Client: The target is bacterial pyridoxamine 5-phosphate oxidase: MSTNLEQAAQEYRTLLQSFRSLCLATVDETGKPDLSYAPHVLSPKGWFYVFLSDLARHTGLLRASGCASVLLIEAEAQAQEIFVRKRISFQCQAVQVERESKEWGQIMAEFEQQFGEIVTLLKELEDFHLFRLTPESGLFVKGFGQAFSIGGDQLDELQHLAPGPKV

The starting nanobody, numbered sequentially, is: QVQLQESGGGLVQAGGSLRLSCAASGSLLSIIELGWYRQAPGKLRELVAAITAKGRATYADSVKGRFTISRDNAKNTVYLQMNSLKAEDTAVYYCNARRFVDMVFTDYWGQGTQVTVSS

This is the structural model for those sequences.
């Protein structure tokens, strides 16, 4: 029981840290969804950050709604089973991070370290904005009958949602 | 859309100087660099110089020390001061603006201005 949950937790952490970009779902004022993607930074607290232009539709939607869903999903070519691709999803609050803040400086340095010169150029542009996506609830799926809720202060505590795998 | 209008090209003797100007208009949001490229007959278009919003400049090796790029953000204009001109600098010079949105680079080009350096 605890050994199986520990293995799932390790698989979750490994999968979570393997992504350099996330799929982003946003919503407009009438409830219509919008789907996009962005490179991200993941903080040690389990928070996602994206750095987005005012010209991109998702930027205005994040600012207006204050919420988003995030999907991290293994590539189809890597999936053993297309019906149950390994994936992580979160429901998030979205907050714009102020350009003059300590948080902005720290996260943008991490963006530069991970993504290089393109970030150095984008930082100079006043129409690019940093958003923090703070997970409120999450789901990890690693196979048939292997779905877990994600909780805890650092989003690292798994709880099994279904009986153990039958495959 | 970004519109770019070059001026200042012409005929000049080797060792001489010219100053190119490029006026940018339209939406300049997410423009990461303004710059100059050139193309001589039978050759590929090549970077000459680029400048960021903060004024950081990049130059091709062939023009370092001779050319200076600058920009006036109030006028949305970029300049190329070309000194110590050589015959091999003869080309059509194009103004460029590079935008980055949604993980895509988009380049906007002016019509070009001819620079001819006579020996």

Consultant: Every structure and binding outcome here is computed rather than measured.

Client: Is the mutant with L29I and I32F predicted to hold the target as well as the starting design?

Consultant: No, far less well. Binder L29 originally rests against target L55 and D127, and binder I32 against target L121. The mutant has no reliable modelled position, so I can only infer that the altered branching or the larger ring fits poorly.

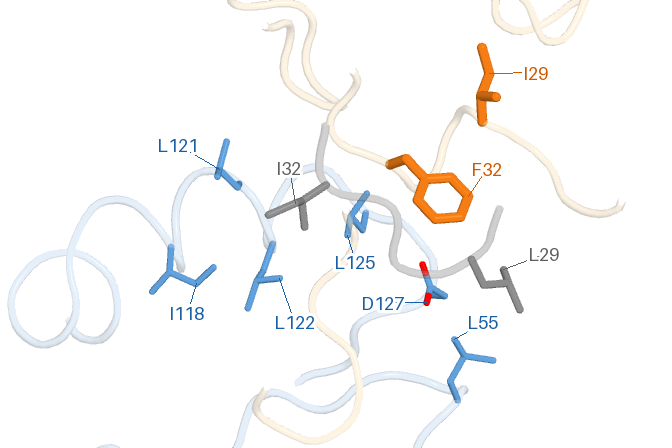
L29I and I32F overlaid on the earlier pose near target L55, L121 and D127, with old side chains gray, new ones orange and target residues blue. Each close-up shows one of several predicted models, with close polar atoms joined by dashes; a bond that most other predictions lack is treated as absent in the text.

Client: With S30W and T52F, is less affinity predicted than for the running best?

Consultant: Yes, much less, and its placement is uncertain. Binder S30 hydrogen-bonds to target S53 and D127, while binder T52 touches target L121 and hydrogen-bonds to E124. Both replacements trade a small hydroxyl-bearing side chain for a bulky aromatic, probably sacrificing those bonds.

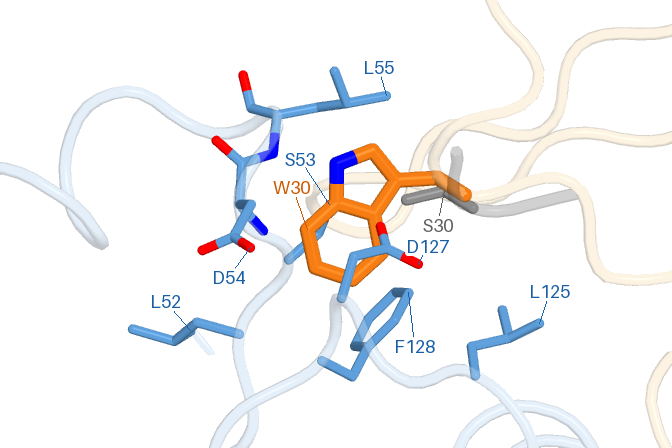
S30W overlaid on the earlier pose near target S53 and D127.

Client: Is weaker binding expected with I31H and R56W?

Consultant: Yes, far weaker binding is predicted. Binder I31 only grazes target L125, and binder R56 brushes target T120, L121 and E124. Such light contacts hardly explain the drop, and the mutant gives no dependable pose to inspect.

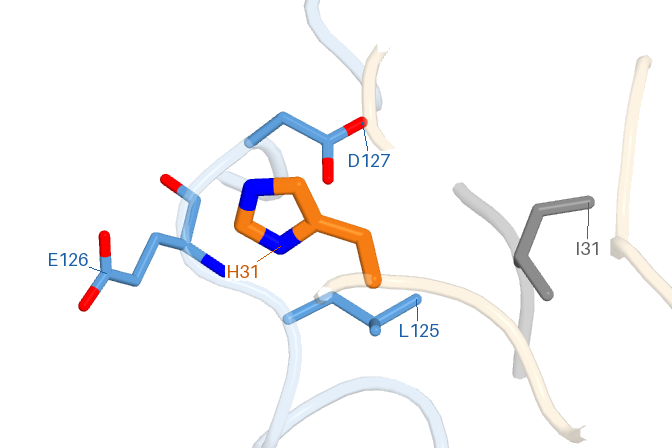
I31H overlaid on the earlier pose near target L125.

Client: Is the T52S mutant expected to hold on as well as the running best?

Consultant: Yes, and even better, so it becomes the running best. Serine keeps the hydrogen bond to target E124 but gives up threonine's contact with target L121. The hydroxyl seems to be what matters, and losing the methyl may let this CDR2 loop settle more comfortably.

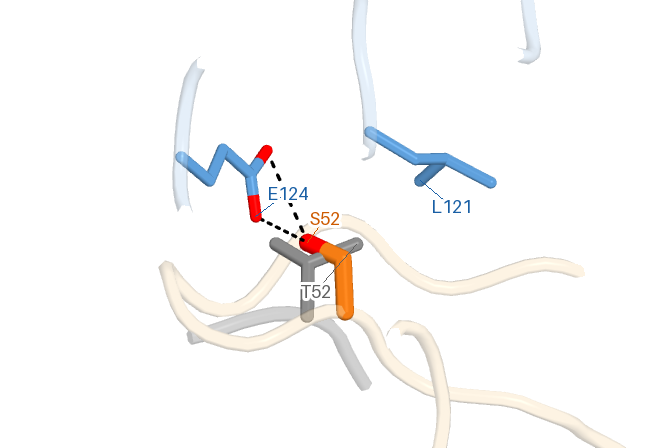
T52S beside target L121 and E124.

Client: Keeping S52, do R56F and R99Y leave less predicted affinity?

Consultant: Yes, far less, with no trustworthy pose. In the running best, binder R56 now forms a salt bridge with target E124, and binder R99 lies against target L55. Phenylalanine cannot pair with a negative charge, a plausible cost, though R99Y could also contribute.

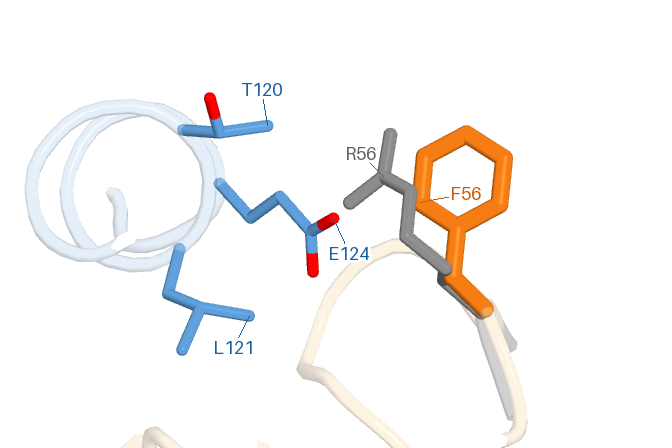
R56F overlaid on the earlier pose near target T120, L121 and E124.

Client: Should we anticipate poorer predicted binding from E33K with F100H?

Consultant: Yes, much poorer binding is expected. Yet binder residue 33 still contacts target L121, and residue 100 still contacts target I118 and L122, so the contacts don't explain it. The charge reversal could hurt, as could a more polar ring against hydrophobic side chains.

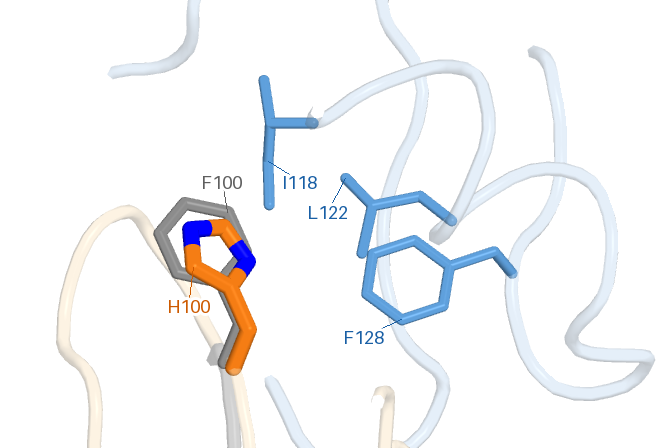
F100H beside target I118, L122 and F128.

Client: Does the mutant with K54F and F100V hold on as well in the prediction?

Consultant: No, its predicted hold is far weaker, and its position is unresolved. Binder K54 lies along target E124 and hydrogen-bonds to it through the backbone; phenylalanine removes the complementary charge. Valine may also be too short to cover target I118 and L122 as binder F100 does.

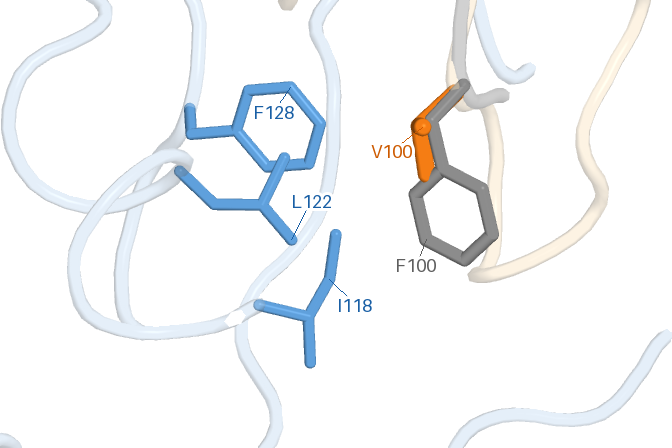
F100V with target I118, L122 and F128.

Client: Is F100S alone predicted to retain less affinity than the running best?

Consultant: Yes, much less. Phenylalanine's packing against target I118 and L122 gives way to glancing contact with L122 and F128. Binder D102 gains a hydrogen bond to target H58, and binder M103 trades target Y37 for L122, without making up the loss. This single replacement suggests that the patch needs a large hydrophobic partner.

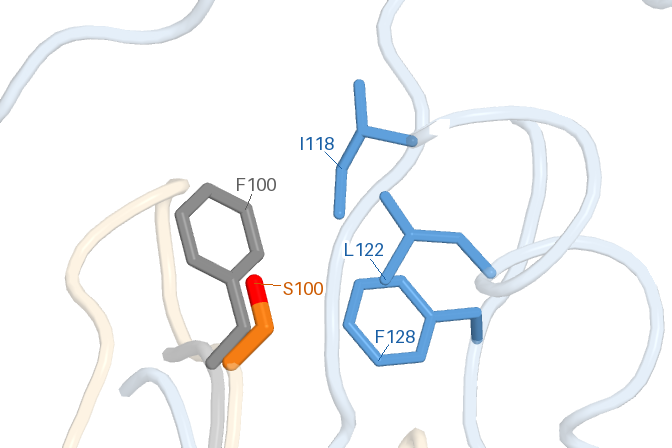
F100S beside target I118, L122 and F128.

Client: Would you expect F100Y with M103G to bind less well?

Consultant: No, I would expect better binding, and both replacements carry forward. Tyrosine sits against target L122 and F128, where phenylalanine meets I118 and L122. Glycine gives up methionine's contacts with target Y37 and P39, only skimming Y37. The ring may be better seated or CDR3 freer to bend, but neither replacement can take sole credit.

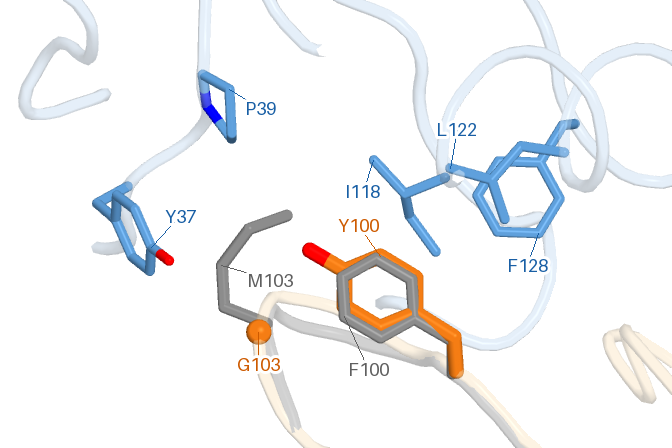
F100Y and M103G with target Y37, P39, I118, L122 and F128.

Client: With S30K and D102E added, is the modelled hold as good as the running best's?

Consultant: No, it is far worse, with no convincing pose. In the running best, binder S30 hydrogen-bonds to target S53 and D127, and binder D102 to target H58. Longer side chains may overshoot these partners, even though lysine's charge complements D127.

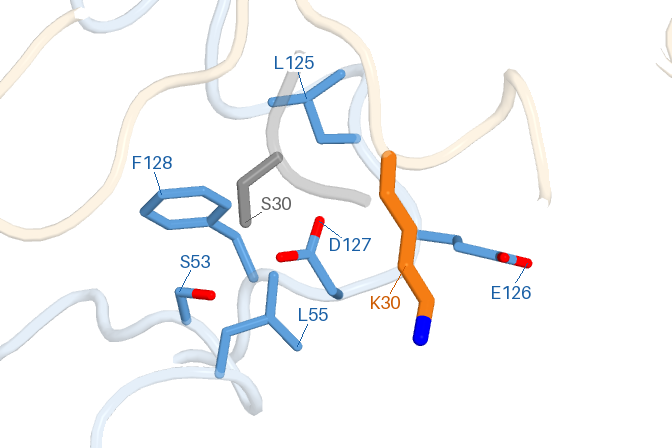
S30K with target S53, L55 and D127.

Client: Does the mutant with L29F and G103L retain less predicted affinity?

Consultant: Yes, far less, and it cannot be placed with confidence. Binder L29 fits against target L55 and D127, while binder G103 scarcely reaches target Y37. Both replacements add bulk, which might crowd the interface or restrict the CDR3 loop.

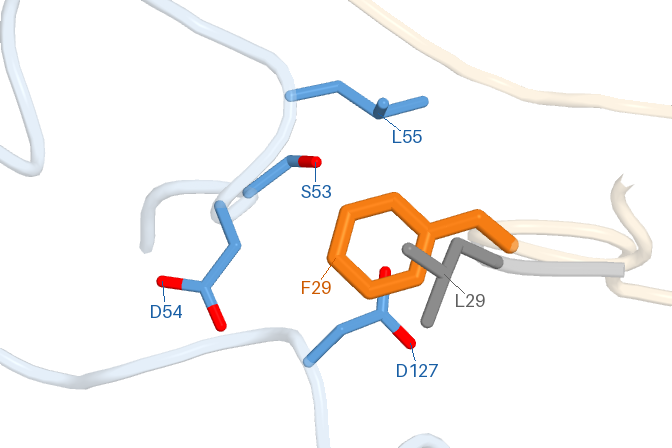
L29F with target S53, L55 and D127.

Client: Is weaker binding predicted with D102L and F105V?

Consultant: Yes, much weaker binding is expected. Leucine exchanges the hydrogen bond to target H58 for packing against A56 and H58, and binder V101 loses contact with target A56. Valine at 105 makes no lasting contact, whereas phenylalanine covers target I118. Exposing that hydrophobic residue is a plausible cost, though not an isolated one.

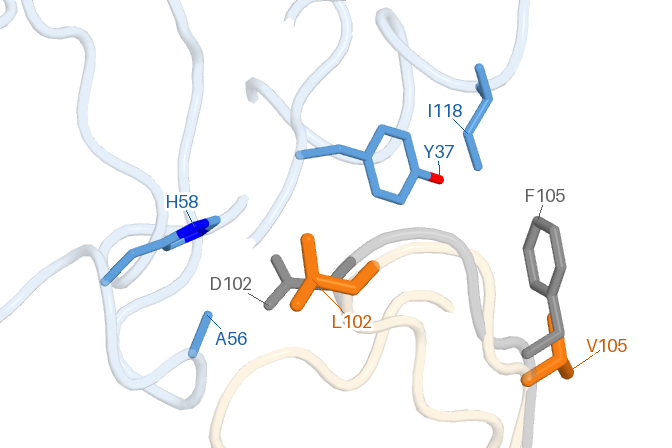
D102L and F105V with target Y37, A56, H58 and I118.

Client: Is the mutant with S30R and I32W expected to hold on as well?

Consultant: No, far less well, and its pose is unreliable. Arginine replaces the serine bonded to target S53 and D127, and tryptophan replaces the isoleucine against target L121. As with the earlier enlargements at these positions, I suspect CDR1 has little room.

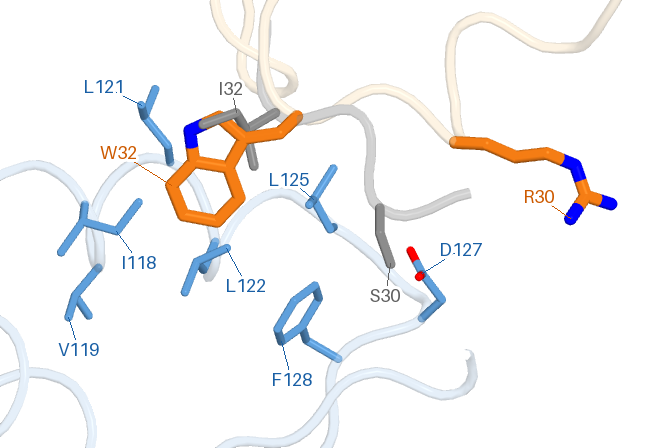
S30R and I32W overlaid on the earlier pose near target L121, L125 and D127.

Client: Do K54R and D102A leave less predicted affinity than the running best?

Consultant: No, they give more, and both carry forward. Arginine keeps lysine's backbone hydrogen bond and packing with target E124, although it approaches the like-charged R99 of the target. Alanine loses the bond to target H58 and only brushes Y37, A56 and H58, while binder V101 gains contact with target S53. That bond is evidently dispensable, and a smaller residue may let CDR3 nestle closer.

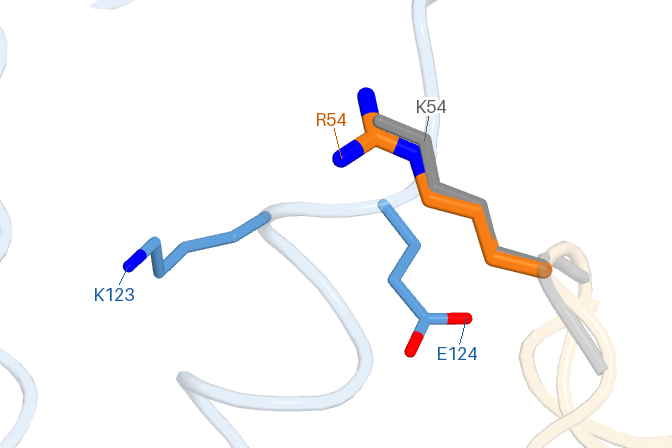
K54R beside target K123 and E124.

Client: Would you expect poorer binding from R54K with Y100L?

Consultant: Yes, far poorer binding is predicted, with no dependable pose. Lysine at 54, beside target E124, already serves in earlier running bests. Suspicion therefore falls on leucine, which lacks the broad ring that binder Y100 sets against target L122 and F128.

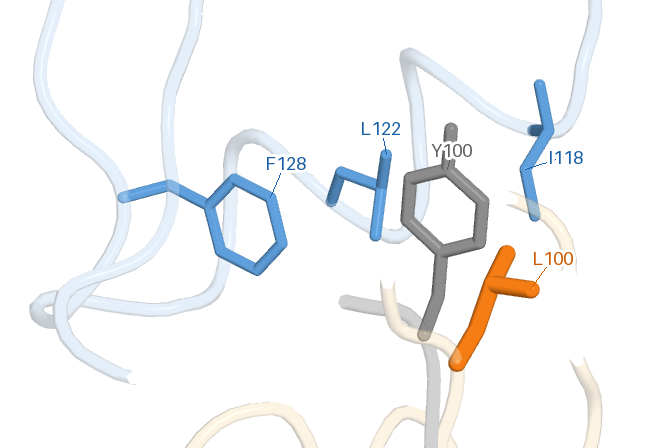
Y100L with target I118, L122 and F128.

Client: Is the mutant with L34M and R54K predicted to hold on as well?

Consultant: Yes, about as well, so the running best stays. Neither leucine nor methionine at binder position 34 makes sustained target contact. Lysine keeps the interactions with target E124 and avoids the target's R99. This tolerance suggests that D102A drives the earlier gain and Y100L the preceding loss, although L34M prevents a clean comparison.

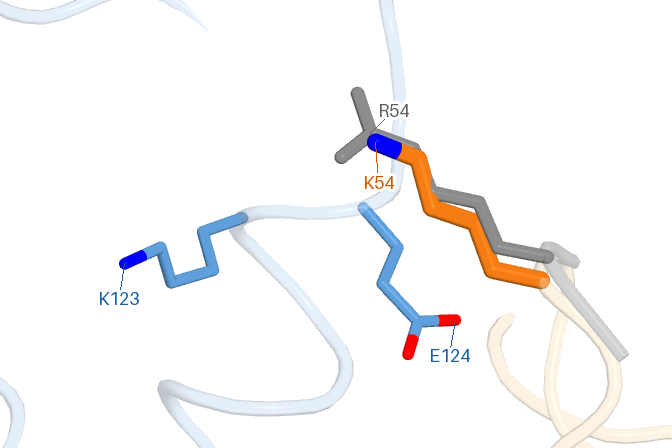
R54K beside target K123 and E124.

Client: Is V101Y expected to retain less affinity than the running best?

Consultant: Yes, much less. Binder V101 tucks against target S53, L55 and A56, while the tyrosine mutant has no reliable placement. With only one replacement, the loss belongs to this position, probably because a large ring cannot fit there.

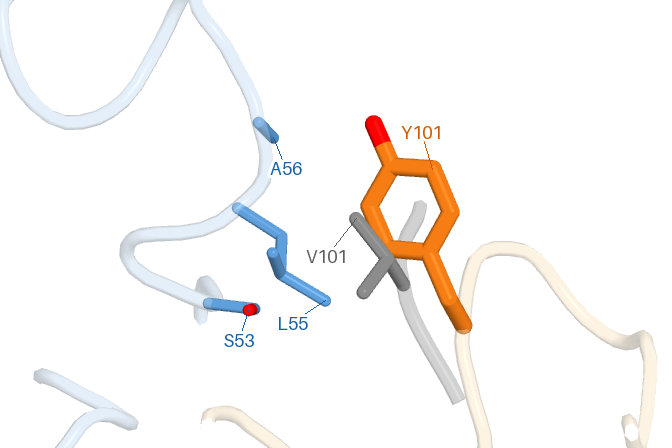
V101Y with target S53, L55 and A56.

Client: Which design is best overall?

Consultant: The one carrying T52S, K54R, F100Y, D102A and M103G. It is predicted to bind far better than the start, with a confidently modelled interface.

Its sequence is: QVQLQESGGGLVQAGGSLRLSCAASGSLLSIIELGWYRQAPGKLRELVAAISARGRATYADSVKGRFTISRDNAKNTVYLQMNSLKAEDTAVYYCNARRYVAGVFTDYWGQGTQVTVSS

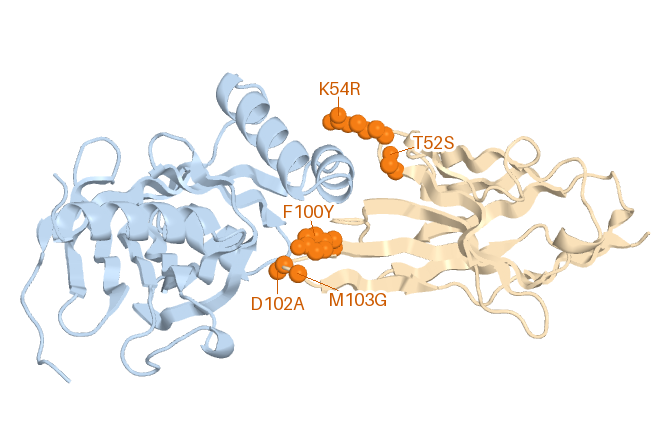
The final complex, with the target pale blue, the binder pale orange and side chains that differ from the start as orange spheres.

Client: What does this target want from a binder?

Consultant: The predictions favor hydrophobic cover for the target's I118, L121, L122 and F128. That means a six-membered aromatic ring at binder position 100, with tyrosine in the best design, supported by binder I32, E33 and F105. Target E124 suits a polar CDR2: serine at 52, backbone hydrogen bonds from 53 and 54, arginine or lysine at 54, and a salt bridge from arginine at 56.

Around target S53, L55 and D127, they favor keeping binder L29, the small hydrogen-bonding S30, R99 and the compact V101, with small residues at 102 and 103. They disfavor shrinking position 100 or putting tyrosine at 101. Added bulk at 29, 30 or 32 and aromatics at 52, 54 or 56 also look worth avoiding, though that evidence comes only from paired replacements.